Shaping an antibody interface with an anti-anti-sigma factor

The target is an anti-anti-sigma factor from a Gammaproteobacteria bacterium, possibly a single domain of it: MKANSEERMQVSPSIDFRKDEQGMYIRIRGHFDFNLHSDFKELLKKAKDSSTAKCTIDLGTTEDLDSSALGMLLLLRDAVGGEKSNVAIINSKPEIKAILNMANFEKMFHIS

The starting binder is an antibody Fv: VH: EVQLVESGGGLVQPGGSLRLSCAASGYNISTYETNWVRQAPGKGLEWMGWIRAYDPRIIYADSVKGRFTFSLDTSKSTAYLQMNSLRAEDTAVYYCARSDLPGDFDYWGQGTLVTVSS VL: DIQMTQSPSSLSASVGDRVTITCKASQNIYKELAWYQQKPGKAPKALIYSAKSLESGVPYRFSGSGSGTDFTLTISSLQPEDFATYYCQQLYSTPLTFGQGTKVEIK

This is the structural model for those sequences.
């Protein structure tokens, strides 16, 4: 569903994807928890189709995340190459960045 | 209300330069992609590329890469298209359009005509 | 690059007819397809996003279907104001390519 520019900040949680010559861009809006599981499985299919490209995960519109979200992020990293992957997490709010740091995600992702 | 307005079109000689503006209102230009699309007389739509601030990124179509440059002035809510080394085949109506994900180009400007001729 | 091929290039139909326009992508674009209407001298207007979702203010006689590589725009009962050129566009991967267009003429 699409809304005008101001109302989109109030819409249901979602996962956005676009691919370009610099890699894939993924944006996660709202509550990043198990309710996004089905959408995330679709994302994994798209990511596997693009697995050699740089992957950017934008959490700037992510309101919170839980342990299932952390697991989903790890699955995404695996889908795009695992230890050989180039995965960045950008724009995280301070609360989310703290959670990512506590989970040692900076050892597996480029976090900024 | 969301609105985009292109300006700066006109007649220019081959090899010349021209700068187009896309003034955006009713939304935050920094949180959307701003696309440039052109349409030669009697022809279809050609995507030329986009600029976005939030990760940030600029992508050019091959047909304009190296000759055209996109930029944003977010304080003026305006996108710019700098066109250099213009050729006759660049003659077209130039549109700016915004997009977000998941997409279409939901708002378009009215277009501005660029004519490249001796 | 992903090529988008529309069929037919043009068609003529009567008011009230059901009109079907197809768009084929050269590779899987999932549901990342939009449809636009363009009337002479005007900017394109968005009709459908994400293959099937109707834009705000677009009459219900317009509908989209398909996924993957094969997509269809349907006008269930053609009206005089539907005379226009229609474009599909993929938004899965840059360049965000358009189809070549389909001109719909009212008999």
């Amino acid at each position: 569903m699409k809304a005008n520019s101001e109302e989109r900040m109030q819409v249901s949680p979602s996962i956005d994807f676009r691919k370009d010559e610099q890699g894939m861009y993924i944006r996660i809006r709202g509550h990043f928890d198990f309710n996004l599981h089905s959408d995330f499985k679709e994302l994994l299919k798209k990511a596997k189709d693009s697995s050699t490209a740089k992957c950017t995960i934008d959490l700037g519109t992510t309101e919170d995340l839980d342990s299932s979200a952390l697991g989903m992020l790890l699955l995404l990293r695996d889908a795009v190459g695992g230890e050989k992957s180039n995965v960045a997490i950008i724009n995280s709010k301070p609360e989310i960045k703290a959670i990512l740091n506590m989970a040692n995600f900076e050892k597996m992702f480029h976090i900024s | 209300e969301v609105q985009l307005v292109e300006s700066g079109g006109g007649l220019v000689q081959p090899g010349g330069s021209l700068r187009l503006s896309c003034a955006a209102s009713g939304y935050n230009i920094s949180t959307y992609e701003t696309n440039w699309v052109r349409q030669a007389p009697g022809k279809g739509l050609e995507w030329m590329g986009w600029i976005r601030a939030y990760d940030p990124r600029i992508i050019y179509a091959d047909s304009v890469k190296g000759r055209f440059t996109f930029s944003l002035d977010t304080s003026k809510s305006t996108a710019y298209l700098q066109m250099n080394s213009l050729r006759a085949e660049d003659t077209a109506v130039y549109y700016c359009a915004r997009s977000d994900l998941p997409g279409d180009f939901d708002y378009w400007g009215q277009g501005t005509l660029v004519t490249v001729s001796s | 690059d992903i090529q988008m091929t529309q069929s037919p290039s043009s068609l003529s139909a009567s008011v009230g007819d059901r009109v079907t326009i197809t768009c084929k992508a050269s590779q899987n674009i999932y549901k990342e397809l939009a449809w636009y209407q363009q009337k002479p001298g005007k900017a394109p207007k968005a009709l459908i996003y994400s293959a099937k979702s109707l834009e705000s203010g677009v009459p219900y006689r317009f509908s989209g279907s398909g996924s993957g590589t094969d997509f269809t725009l349907t006008i269930s009962s053609l009206q005089p104001e539907d005379f226009a050129t229609y474009y599909c566009q993929q938004l899965y991967s840059t360049p965000l390519t358009f189809g070549q267009g389909t001109k719909v003429e009212i008999k």

Numbering runs sequentially along each chain. Antibody residues are marked VH or VL, and unmarked residues belong to the target. The site centres on the strand from D16 to K19, the loop carrying D20 to Q22, and the neighbouring strand bearing Y25, R27 and R29. D58 and N91 lie to one side, and a helix presenting K46 and D49 to the other. Structures and binding changes alike come from a model's assessment of each variant, not from measurement.

The starting Fv is the current lead for the first design, VH L101R, which leaves predicted binding essentially unchanged. This CDR-H3 leucine rests against D16, R18 and Y25, with a backbone hydrogen bond to R29. Arginine gives up those contacts and brings its positive charge near R29. Perhaps in compensation, VH P102 now touches D16 and R18, and VH D100 gains a backbone hydrogen bond to R27. The swap is not kept.

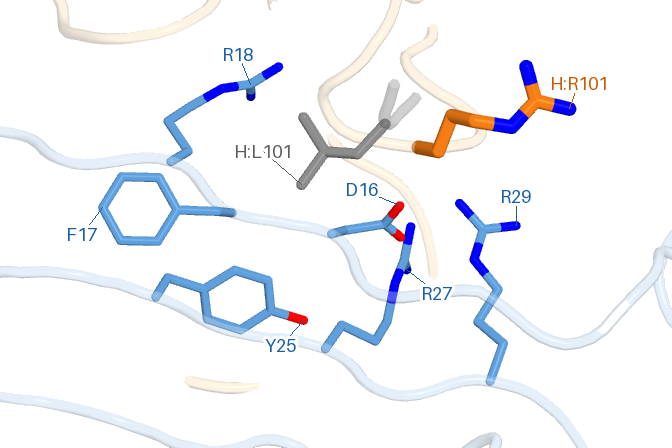
VH L101R near target D16, R18, Y25 and R29, with the old side chain gray, the new one orange and target residues blue. Each close-up shows one of several predicted models, with close polar atoms joined by dashes; the text goes by what most predictions agree on, which may be fewer bonds.

Combining VH D104E with VL T94N is predicted to weaken binding greatly. In the current lead, VH D104 in CDR-H3 forms a salt bridge with K2, while VL T94 in CDR-L3 lies against D20 and makes a backbone-to-backbone hydrogen bond with K19. The variant cannot be placed reliably on the target, and the two swaps cannot be judged separately.

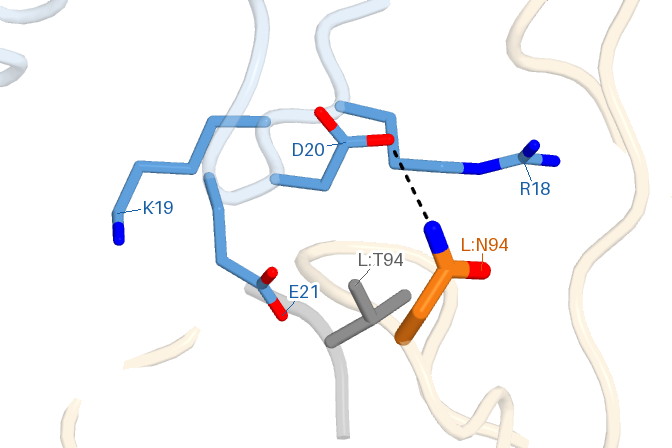
VL T94N beside target R18, K19, D20 and E21.

VH G103K is predicted to strengthen binding, and this design becomes the current lead. Neither glycine nor lysine at this CDR-H3 position touches the target consistently, so the contacts do not explain the gain.

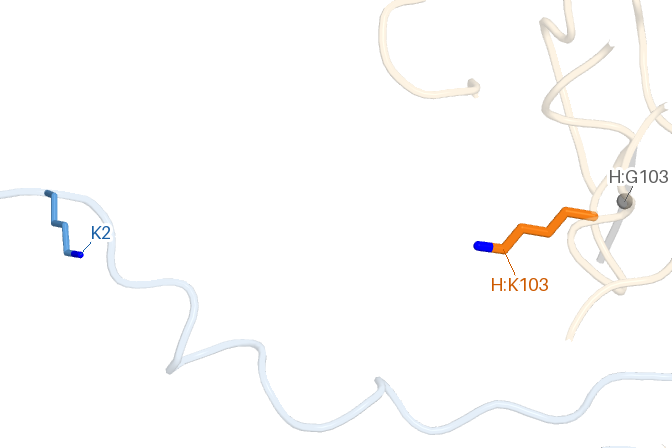
VH G103K shown with target K2.

With VL T94R, predicted binding is much weaker, and no dependable complex emerges. A positive charge might seem suited to D20, but the threonine also sits close against the backbone of K19, with R18 nearby. Arginine may be too long for this spot, or repelled by those basic residues.

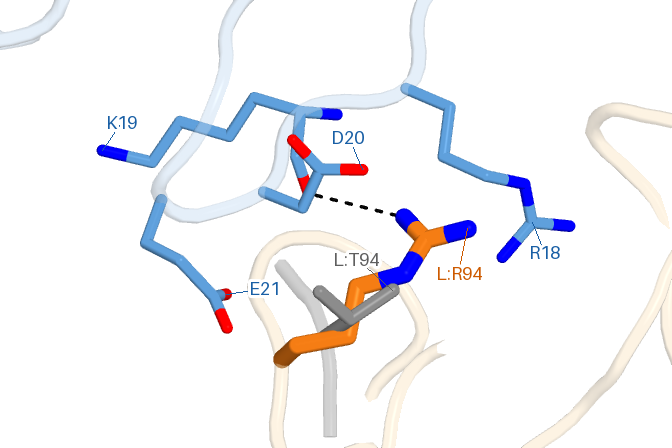
VL T94R beside target R18, K19, D20 and E21.

The opposite charge, VL T94D, is expected to hurt as well, though less severely. Aspartate preserves the backbone bond to K19 and adds a salt bridge with R18, but it presses a negative charge against D20. In CDR-H2, VH Y54 also loses its backbone bond to N91. With both acidic and basic neighbours, VL position 94 seems a poor place for either charge, and threonine stays.

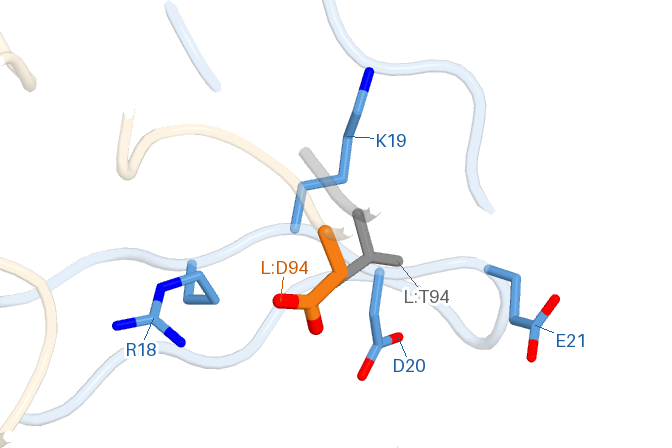
VL T94D beside target R18, K19, D20 and E21.

The design carrying VH Y54W is predicted to bind better. The CDR-H2 tyrosine lies against Y25 and makes a backbone hydrogen bond to N91. Tryptophan retains that bond and adds hydrogen bonds to Y25 and D58, although VH D55 loses its packing against Y25. The indole, a large ring with a hydrogen-bond donor, plausibly suits this partly polar stretch of sheet. This design takes over as the current lead.

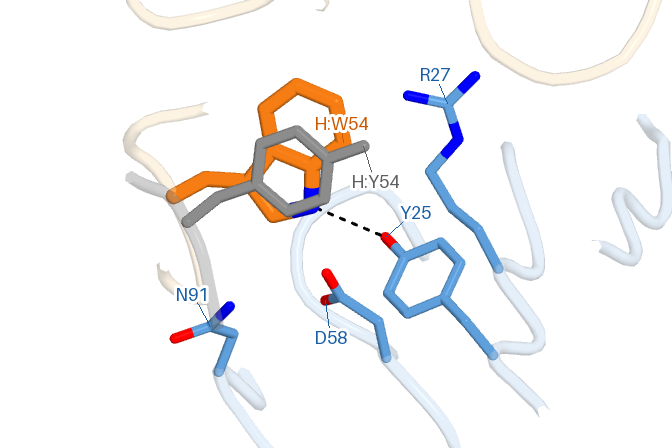
VH Y54W among target Y25, R27, D58 and N91.

For VH L101Y, predicted binding is reduced. Leucine in the current lead contacts D16, Y25 and R27. Tyrosine reaches D16, F17, R18 and Y25 and makes backbone hydrogen bonds to R27 and R29, while VH I59 loses touch with E21. These broader contacts do not account for the decline, and bulk alone is a doubtful explanation given that arginine was tolerated. Leucine is retained.

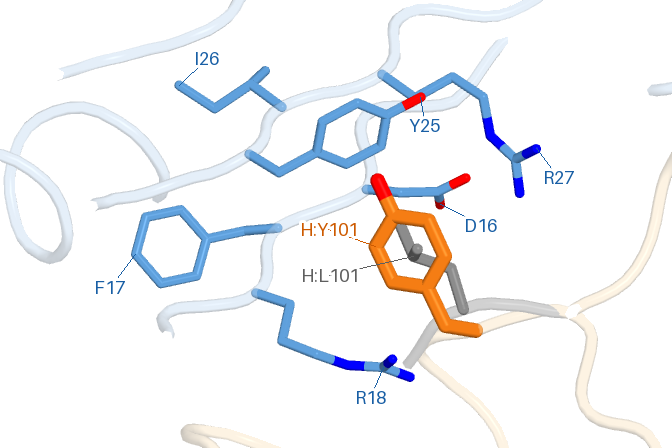
VH L101Y near target D16, F17, R18, Y25 and R27.

VH D100L is expected to hurt substantially. The CDR-H3 aspartate forms salt bridges with both R27 and R29, which a hydrocarbon side chain cannot replace, and the variant has no well-defined binding position. This arginine pair probably needs an acidic partner.

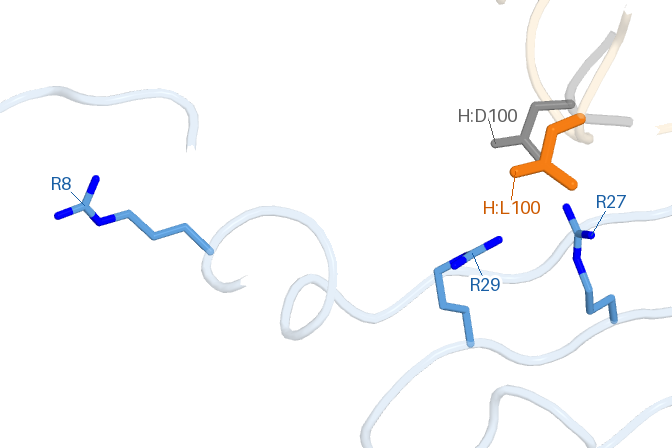
VH D100L facing target R8, R27 and R29.

Together, VL E32Y and VL T94A are predicted to strengthen binding, and both pass into the current lead. The CDR-L1 glutamate offers K46 a salt bridge, whereas tyrosine hydrogen-bonds to K46 and packs against both it and F17. VL Y92 meanwhile loses its contact with K46. Alanine preserves what threonine did at K19 and D20. The added aromatic packing is a plausible source of the gain, but neither swap is tried alone, so the credit remains shared.

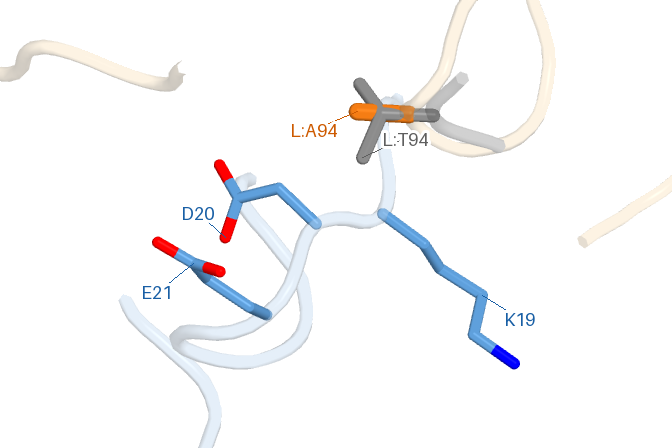
VL T94A beside target K19, D20 and E21.

After VH P102L, predicted binding is far weaker. The proline rests on D16, and with leucine the model finds no convincing arrangement of the complex. Because proline restricts the backbone, it may hold CDR-H3 in the shape that presents VH D100 to the arginines. The current lead stands.

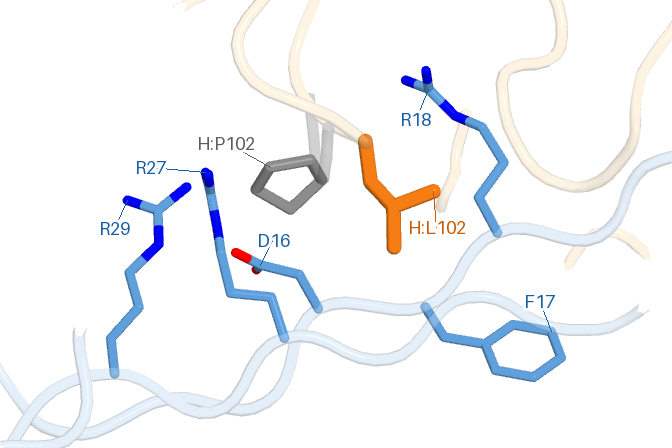
VH P102L near target D16, F17, R18, R27 and R29.

A design pairing VH D55Y with VL Y32D is predicted to bind worse and is set aside. In CDR-H2, the aspartate only grazes Y25 and I90, while tyrosine packs against both and against T56. However, VH W54 loses its hydrogen bond to D58, and VH R52 its contact with Y25. At VL position 32, aspartate restores a salt bridge with K46 but gives up F17 and sits near the similarly charged E42. Either swap could be responsible.

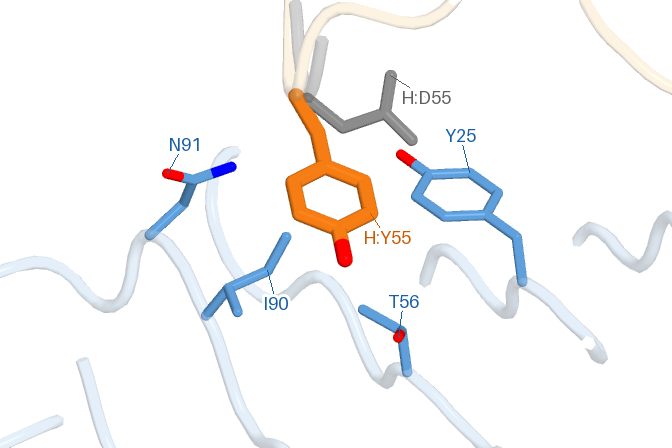
VH D55Y near target Y25, T56, I90 and N91.

VH P102K with VL Y92E is predicted to weaken binding sharply, leaving the position of the Fv uncertain. The pair removes the proline on D16 and a CDR-L3 tyrosine that packs against F17 and K19 while bonding to the K19 backbone. Although each new charge has an opposite one nearby, loop shape and ring packing may matter more. The result fits the earlier loss of this proline, but does not isolate either swap.

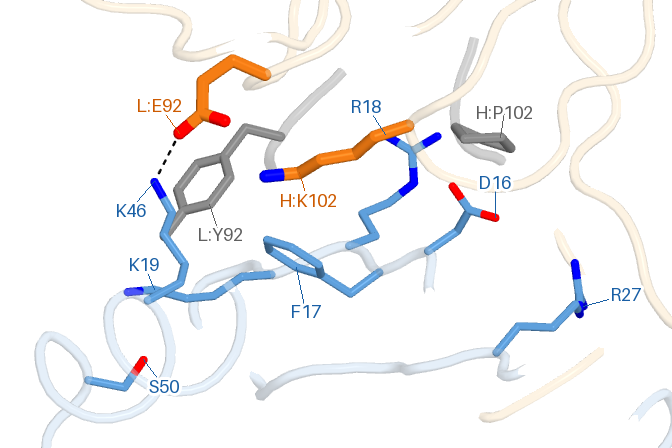
VL Y92E and VH P102K near target D16, F17, R18, K19 and K46.

When VH W50R and VH R52I are combined, predicted binding is greatly reduced. In the current lead these CDR-H2 residues rest on D20 and Y25 respectively, with VH R52 close to the positive charge of R18. The swaps remove that arginine but introduce another two positions away, at the cost of a large ring. With no trustworthy model of the complex, the cause remains open.

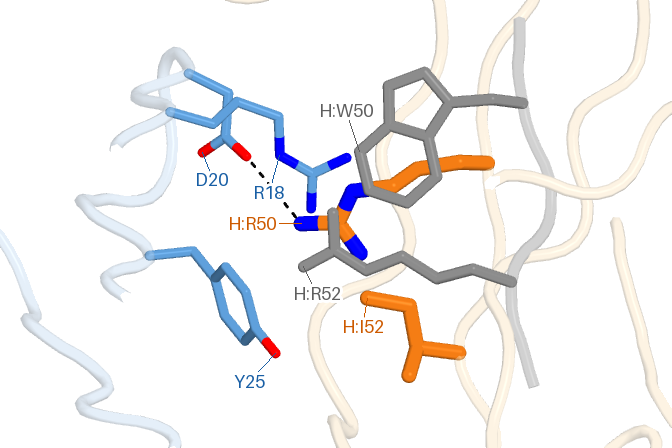
VH W50R and VH R52I near target R18, D20 and Y25.

VL Y92F leaves predicted binding about the same, so the current lead keeps its tyrosine. Phenylalanine reproduces the packing on F17 and K19 and the backbone bond, although VL S93 slips away from K19. The hydroxyl therefore appears dispensable.

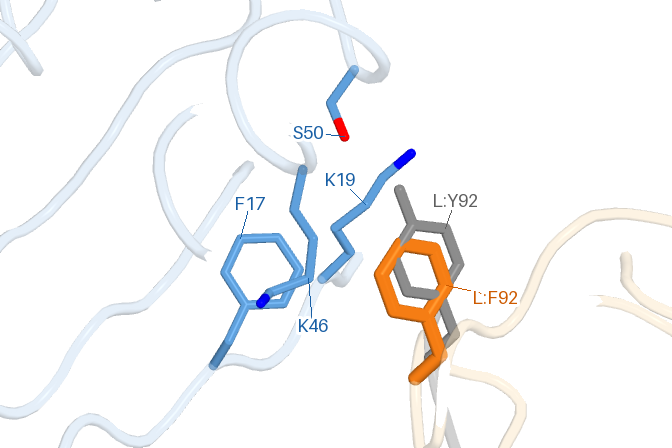
VL Y92F near target F17, K19, K46 and S50.

VL Y30E is predicted to bind much worse, and the Fv finds no reliable placement. The CDR-L1 tyrosine lies against K46 and hydrogen-bonds to D49. Glutamate could attract the lysine, but it lacks the ring and would probably confront D49 with another negative charge. The swap is discarded.

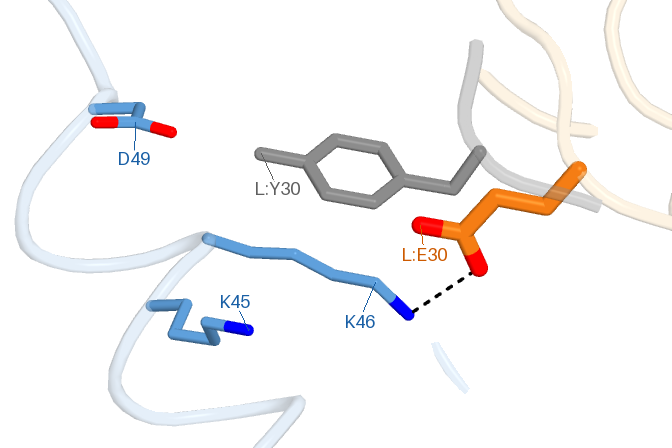
VL Y30E beside target K45, K46 and D49.

The best design overall carries VH Y54W, VH G103K, VL E32Y and VL T94A. It has a confidently modelled interface and is predicted to bind far better than the starting Fv: VH: EVQLVESGGGLVQPGGSLRLSCAASGYNISTYETNWVRQAPGKGLEWMGWIRAWDPRIIYADSVKGRFTFSLDTSKSTAYLQMNSLRAEDTAVYYCARSDLPKDFDYWGQGTLVTVSS VL: DIQMTQSPSSLSASVGDRVTITCKASQNIYKYLAWYQQKPGKAPKALIYSAKSLESGVPYRFSGSGSGTDFTLTISSLQPEDFATYYCQQLYSAPLTFGQGTKVEIK

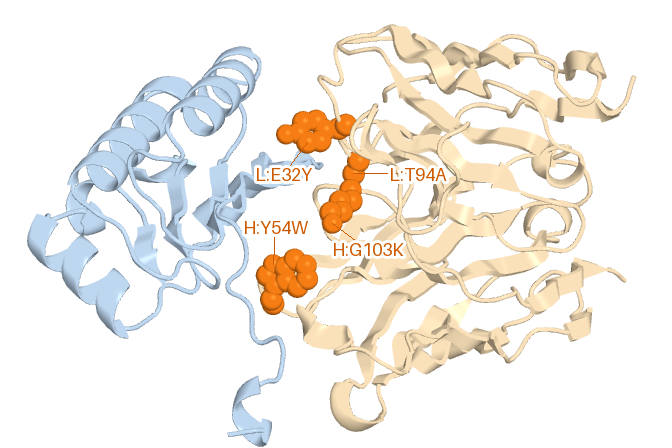
The final complex, with the target pale blue, the binder pale orange and side chains that differ from the start as orange spheres.

For this target, the predictions favor an acid at VH 100 facing R27 and R29, supported by leucine at VH 101 and proline at VH 102. Lysine at VH 103 is favored for reasons the contacts do not reveal. They also favor aromatic side chains on both flanks: tryptophan at VH 54 by Y25 and D58, tyrosine at VL 30 by K46 and D49, and tyrosine or phenylalanine at VL 92 on F17 and K19. Tyrosine at VL 32 is supported only together with alanine at VL 94, a position that seems to need a small, uncharged residue beside K19 and D20. The salt bridges from VH E33 to R18, VH R57 to D20 and VH K65 to E21 persist but are untested. The predictions argue against charge at VL 94, against replacing VH D100 or VH P102, and against trading an interface ring for a charge merely because an opposite charge lies nearby.